Substitutions in a nanobody against a thioesterase domain-containing protein

Target, a thioesterase domain-containing protein: MNQSTLIADPARSMLAADRSLEGLGIQVLRASEGRATAVLTVTPEMANGHGIAHGGLVFALADTAFAMAANTFGTGIATAEASISYISPARIAEELVASAEVTFHEGRRMIVDVRVRAGERTVAIYRGTGRALRAAD

Starting nanobody, numbered sequentially: EVQLVESGGGLVQPGGSLTLSCAASGFTFSKVVMAWYRQAPGKKRELVAGILGLGNTVYMDSVKGRFTISRDNAKNSVYLQMNSLRAEDTAVYYCATGLFIGGGRQFVWGQGTLVTVSS

Computed backbone of the complex, before any changes:
């Protein structure tokens, strides 16, 4: 009974090595064929005094989904650039879903779009650019 | 011991319906993400639907509007209602969750239940 079939081998290797996900409570539900889904439930420890999740945690969720989607094509994809637009606040007890899709992939470059939602409400829109590493780079 | 036991698979005609059930034991069910995955012959296993501890859901685009995932925390069970079934829904369906086990995150799987959609 091998759990590797949900997540493409390169993304699975990266997920297994990434200790930061255990501490952040981020769970990856799929990563294959240039797509990934990651989830996070907002706890009181993640929120400021207004009950709003720190923007950095929303970024971390989106960035995880980006990295998983990018690495479905091979290991060694590094983030070159990332941007996020925060559309609405994520609040305590909200369950966040980040959906990532590679929308451009030529050569060593790729662009991945991520939407973070709480239910049907958009929390954030993220775009990341990844680049495959090589020894001469 | 963590166990997931799927049931409810079978043979159904296109346009028909089935309800899959997954009974869970050996962990605190109410706080974990539960999901259904499927694997068609010759294909990789893929996410169908997920449900978070407080009830928020995720669906693959091809099943949205036709399938409904739900959970009953009192019965430690997750369900997949499948309506308007199509031939491409033919697959073994697996219940799963991600758990922290032994210093790493692991997915825990049931043995699967076969759904065959055939005219």

All structures, and all gains or losses in binding, were computed rather than measured.

1. Asn56Phe, in CDR2, was expected to reduce affinity sharply. Asn56 had rested against target Glu95 and hydrogen-bonded with it, including to its backbone. With phenylalanine, the nanobody could not be placed reliably, perhaps because the ring was too bulky for this spot.

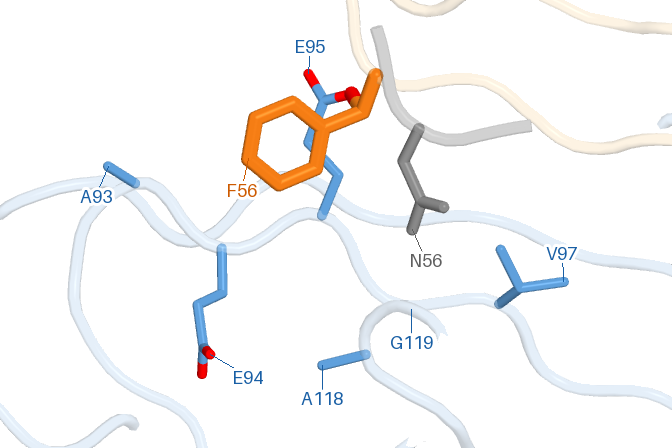
Asn56Phe near target Ala93, Glu95 and Val97, with the old side chain in gray, the new one in orange and target residues in blue. Here and below, any dashes link polar atoms that lie close in one sampled model; only those that persist from model to model count as bonds in the text.

2. Phe107Ile, in CDR3, left predicted affinity about the same, and the parent was kept. The ring had lain against target Gln3 and Leu6, whereas isoleucine found no lasting partner. Nanobody Arg105 lost its hydrogen bond to target Ile26, and framework Trp109 left target Leu6. New packing between framework Leu47 and target Leu29 may have compensated.

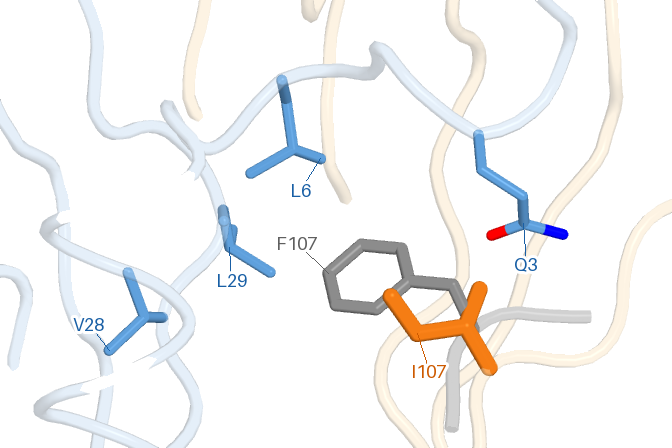
Phe107Ile beside target Gln3, Leu6, Val28 and Leu29.

3. Val33Met, in CDR1, brought a large drop in expected affinity. The compact valine had sat against target Gln27 and Leu29, and the longer methionine gave no dependable binding arrangement. Both are hydrophobic, so size or shape was the likelier obstacle.

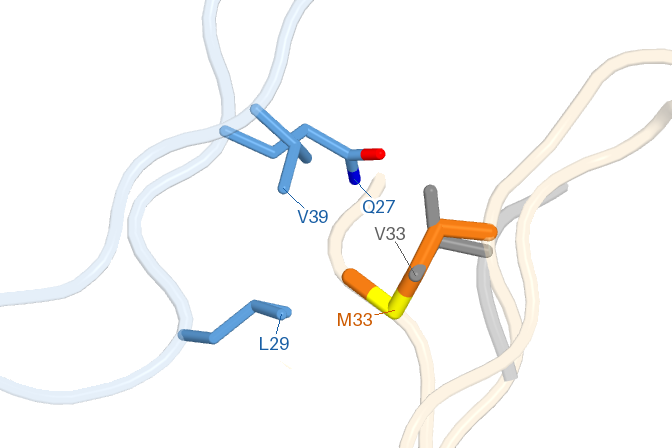
Val33Met with target Gln27, Leu29 and Val39.

4. Val33Trp/Thr97Tyr, spanning CDR1 and CDR3, was predicted to reduce affinity greatly. Unlike Val33, Thr97 had made no consistent target contact, and the variant had no convincing fit. Crowding at position 33 would agree with the methionine result, but the two substitutions' effects could not be separated.

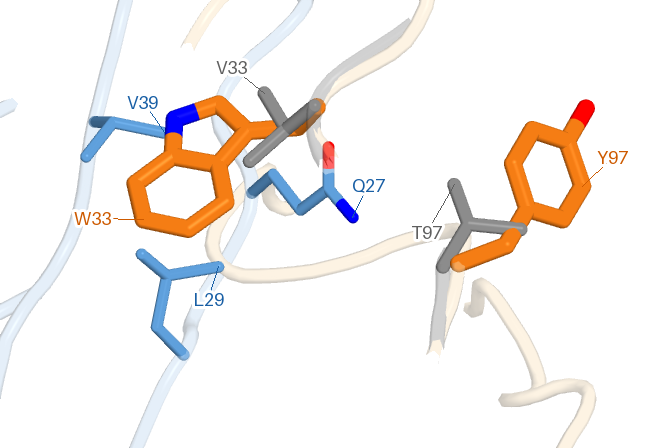
Val33Trp/Thr97Tyr laid onto the parent's pose, near target Gln27, Leu29 and Val39.

5. With Leu54Glu, in CDR2, expected affinity fell steeply. Leucine had packed against target Ala93 and Glu95 while its backbone hydrogen-bonded to Glu95. No reliable complex emerged with glutamate, plausibly because it brought a negative charge next to that acidic target residue.

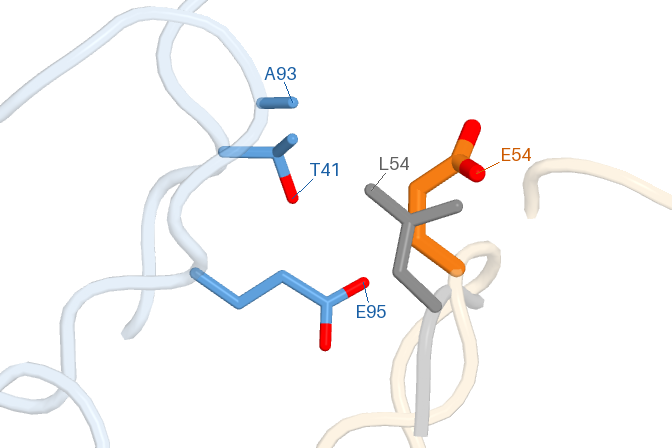
Leu54Glu facing target Thr41, Ala93 and Glu95.

6. Leu52Tyr, also in CDR2, was expected to reduce affinity severely. Leucine had nestled against target Val39 and Glu95, but tyrosine left the nanobody's placement uncertain. Its larger, rigid ring probably could not fit the same space.

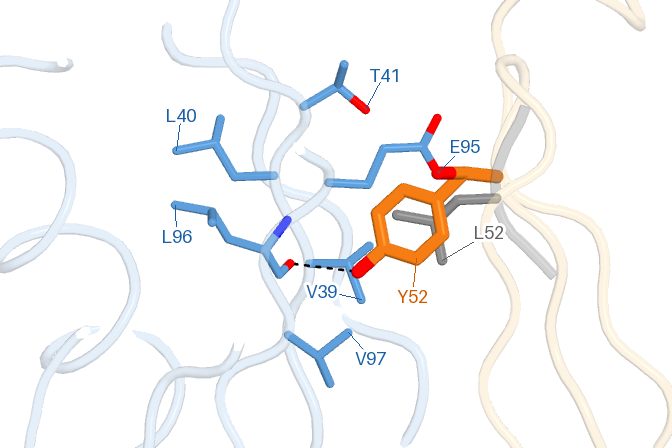
Leu52Tyr among target Val39, Thr41, Glu95 and Val97.

7. Leu52Tyr/Asn56Val gave far lower predicted affinity than the parent. Both original CDR2 residues had touched target Glu95, and the variant yielded no trustworthy complex. Tyrosine alone had already been damaging, so this design showed only that valine did not rescue it.

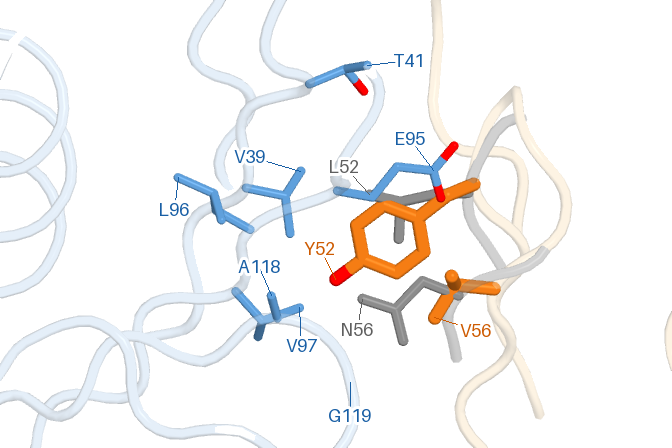
Leu52Tyr/Asn56Val with target Val39, Thr41, Glu95 and Val97.

8. Gly98Pro, in CDR3, was expected to enhance affinity, and this design became the parent. Glycine had only grazed target Gln27, whereas proline packed against it, although nanobody Arg105 stopped doing so. Proline adds a small nonpolar surface and restricts backbone motion, and either property may have helped.

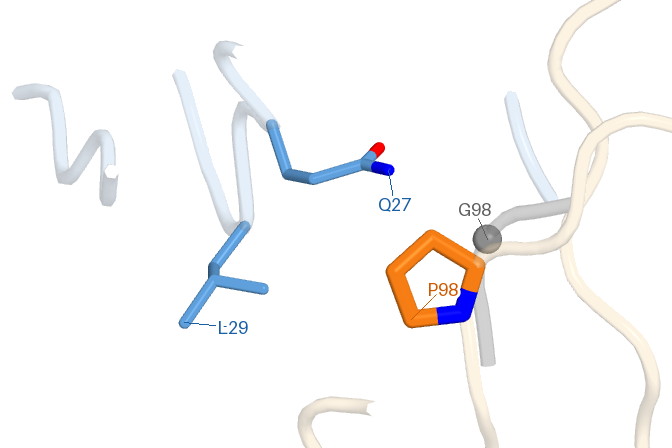
Gly98Pro next to target Gln27 and Leu29.

9. Gly53Thr/Leu54His, in CDR2, was predicted to reduce affinity greatly relative to the new parent. Both positions kept their backbone hydrogen bonds to target Glu95, and threonine added a bond of its own. However, histidine lacked leucine's contact with target Ala93, and framework Met60 parted from target Arg30. Lost packing may have outweighed the added hydrogen bond, though neither substitution was tested alone.

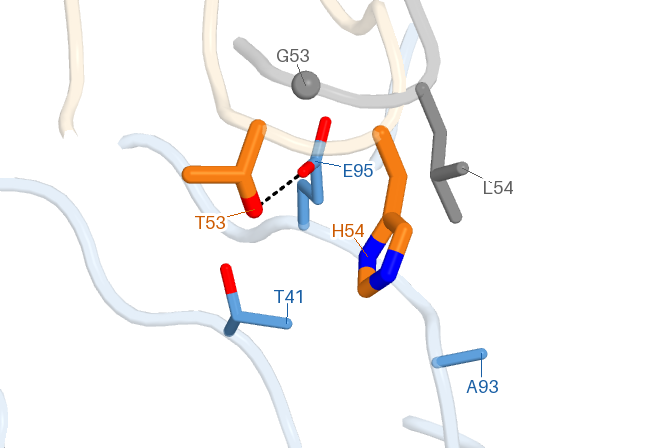
Gly53Thr/Leu54His beside target Thr41, Ala93 and Glu95.

10. Pro98His lowered expected affinity, so proline stayed. Where proline had sat firmly against target Gln27, histidine merely brushed Gln27 and Val28. Together with the glycine comparison, this suggested that CDR3 benefited from proline's shape or stiffness more than from added size.

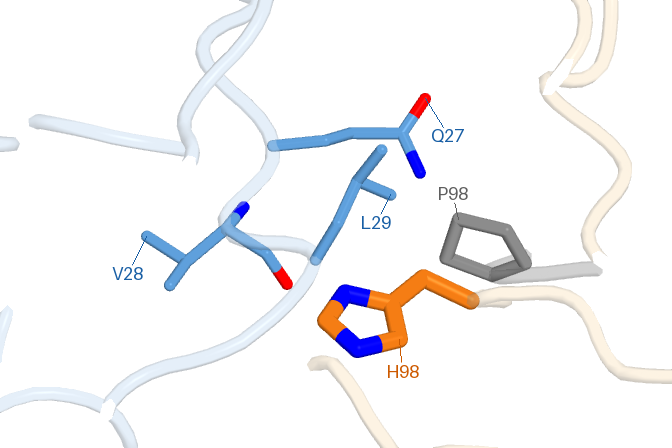
Pro98His with target Gln27, Val28 and Leu29.

11. For Gly55Ala, in CDR2, the prediction was a large loss of affinity. The glycine backbone had hydrogen-bonded to target Glu95, and the alanine variant could not be positioned with confidence. The added methyl group may have disturbed this parent's loop, but the contacts did not reveal a cause.

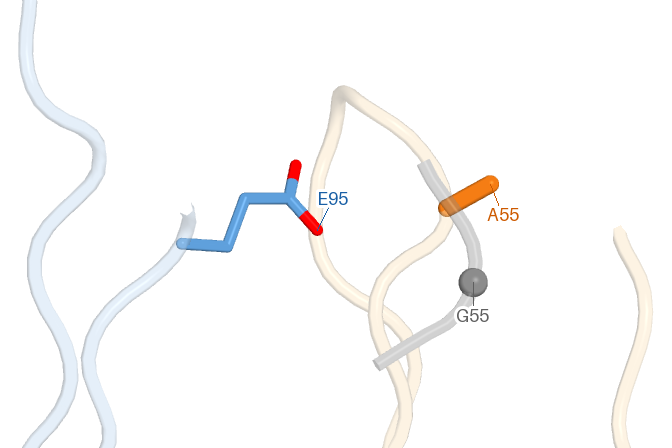
Gly55Ala near target Glu95.

12. Gly53Pro/Gly104Ile was expected to enhance affinity, and both substitutions were carried forward. In CDR2, proline, which lacks an amide hydrogen, gave up glycine's backbone bond to target Glu95 and only skimmed Thr41 and Glu95. In CDR3, isoleucine reached target Ala16, where glycine had made no stable contact. Nanobody Leu54 also gained packing against target Thr41, while nanobody Arg105 met target Leu21 and formed a salt bridge with Glu22. The wider contact plausibly repaid the lost bond, but neither substitution could be credited separately.

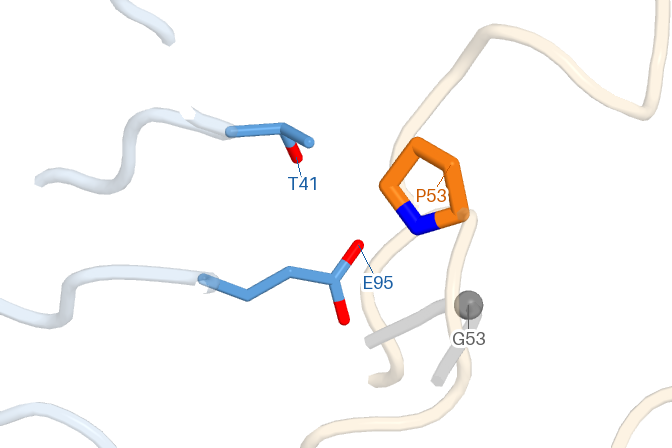
Gly53Pro beside target Thr41 and Glu95.

13. Arg105Gln, in CDR3, was predicted to enhance affinity greatly, making this design the parent. Arginine had touched target Leu15 and Leu21, paired with Glu22 and hydrogen-bonded to the Ile26 backbone. Glutamine kept the Leu15 contact, packed against target Gln27 and Val28, and bonded to the Val28 backbone instead. Nearby, nanobody Phe100 gained contacts with target Leu21 and Gln27, and the nanobody's Gly102 backbone bonded to target Arg19. The shorter, neutral side chain seemingly let the loop settle more closely along the target strand. That apparently outweighed losing the salt bridge and the contacts of nanobody Val33 and Leu54 with target Gln27 and Thr41, respectively.

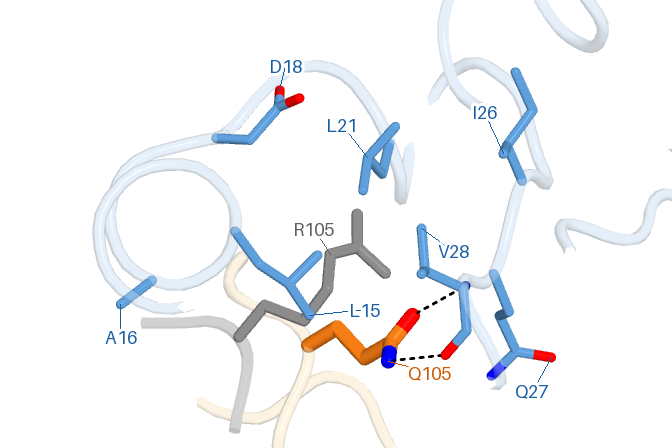
Arg105Gln among target Leu15, Leu21, Ile26, Gln27 and Val28.

14. Gly55Asn made little difference to expected affinity and was not adopted. Asparagine preserved the CDR2 backbone bond to target Glu95, although nanobody Ile104 lost contact with target Ala17. Glycine was therefore not indispensable here. Asparagine adopts glycine-like turn conformations more readily than alanine, which might explain their different outcomes, but the parent had also changed between the two designs.

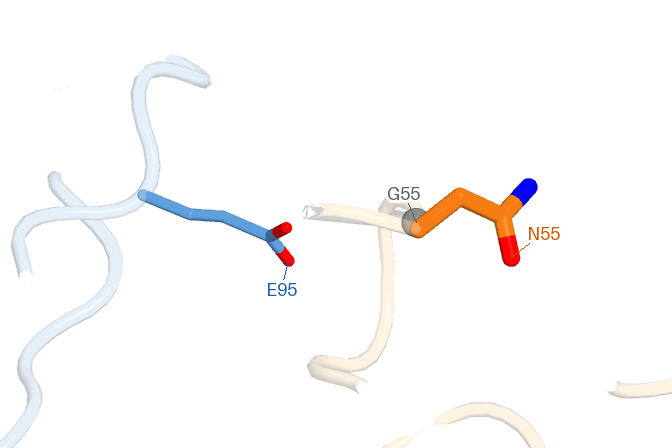
Gly55Asn next to target Glu95.

15. Asn56Gly was expected to leave affinity essentially unchanged, and the parent was retained. Glycine kept the hydrogen bond from the CDR2 backbone to target Glu95 but lost asparagine's packing and side-chain bond. The backbone interaction thus appeared to matter most: removing the side chain was tolerated here, whereas enlarging it to phenylalanine in an earlier parent was not.

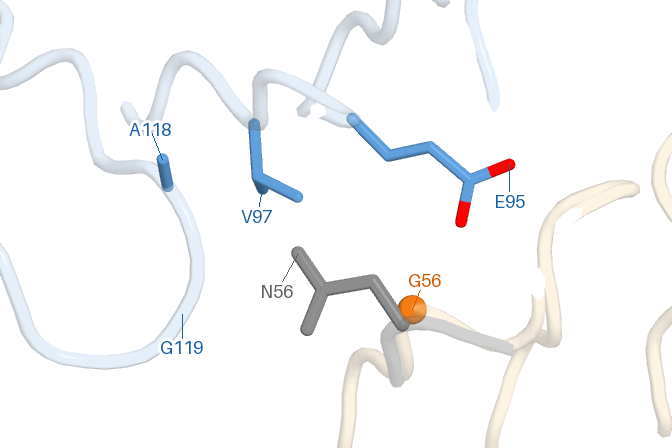
Asn56Gly with target Glu95, Val97, Ala118 and Gly119.

16. Leu52Ser, in CDR2, cut predicted affinity sharply. Serine still touched target Glu95 and even hydrogen-bonded to it, but no longer reached Val39. Nanobody Gly55 lost its bond to Glu95, and nanobody Leu47 and Ile104 separated from target Arg30 and Ala17, respectively. With tyrosine also disfavored, this position seemed to need a medium-sized hydrophobic side chain to seat the loop.

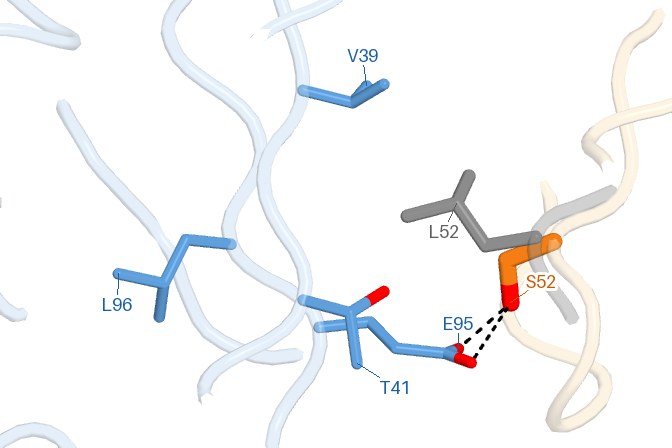
Leu52Ser near target Val39, Thr41, Glu95 and Leu96.

17. With Phe100Tyr, in CDR3, expected affinity held about level, and the parent stayed. Tyrosine preserved the ring's contacts with target Leu21, Glu22 and Gln27 and added a hydrogen bond to the Ile26 backbone, while nanobody Ile104 left target Ala17. A hydroxyl must shed water to make such a bond, which may have cancelled the gain.

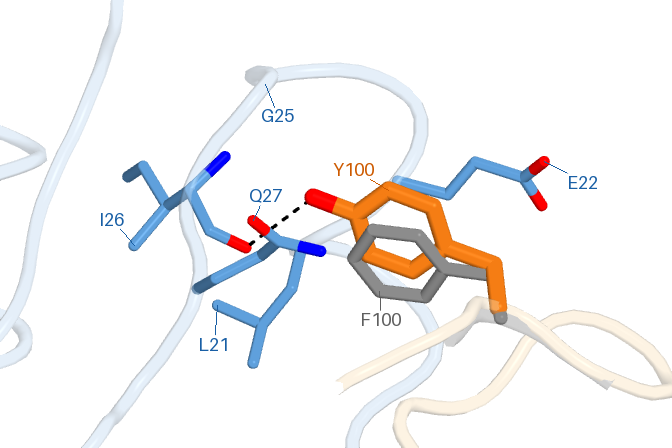
Phe100Tyr beside target Leu21, Glu22, Ile26 and Gln27.

The best overall was design 13, which carried Gly53Pro/Gly98Pro/Gly104Ile/Arg105Gln. Its interface was modelled with confidence, and its expected affinity was far above that of the starting nanobody.

Final sequence: EVQLVESGGGLVQPGGSLTLSCAASGFTFSKVVMAWYRQAPGKKRELVAGILPLGNTVYMDSVKGRFTISRDNAKNSVYLQMNSLRAEDTAVYYCATPLFIGGIQQFVWGQGTLVTVSS

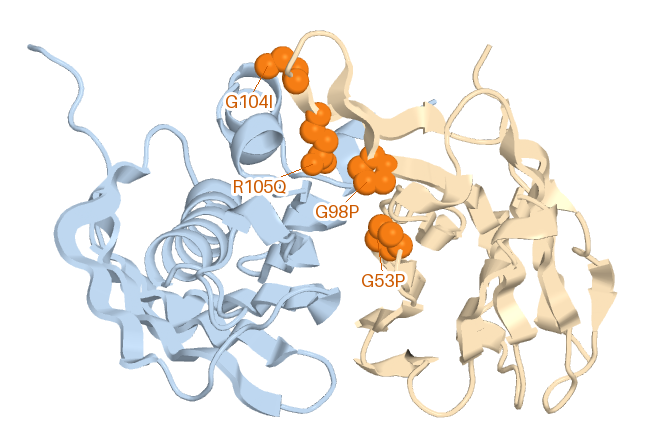
The final complex, with the target in pale blue, the nanobody in pale orange and side chains that differ from the start as orange spheres.

Against this target, the predictions favored a CDR2 that held target Glu95 through the backbone of positions 54 to 56, with Leu52 against target Val39 and Leu54 against target Ala93. Glycine or asparagine served at 55 and 56. In CDR3, they favored proline at 98 against target Gln27, glutamine at 105 bonded to the target's Val28 backbone, and either phenylalanine or tyrosine at 100. Pro53 and Ile104 were favored as a pair. In CDR1, a compact valine at 33 suited target Leu29, while framework Tyr37 and Trp109 covered target Leu6 but were never varied.

The predictions argued against bulkier side chains at nanobody positions 33, 52 and 56, a small polar one at 52, a negative charge at 54, alanine at 55 and histidine at 98. Overall, they rewarded close packing and backbone hydrogen bonds, and an extra side-chain hydrogen bond did not by itself ensure higher expected affinity.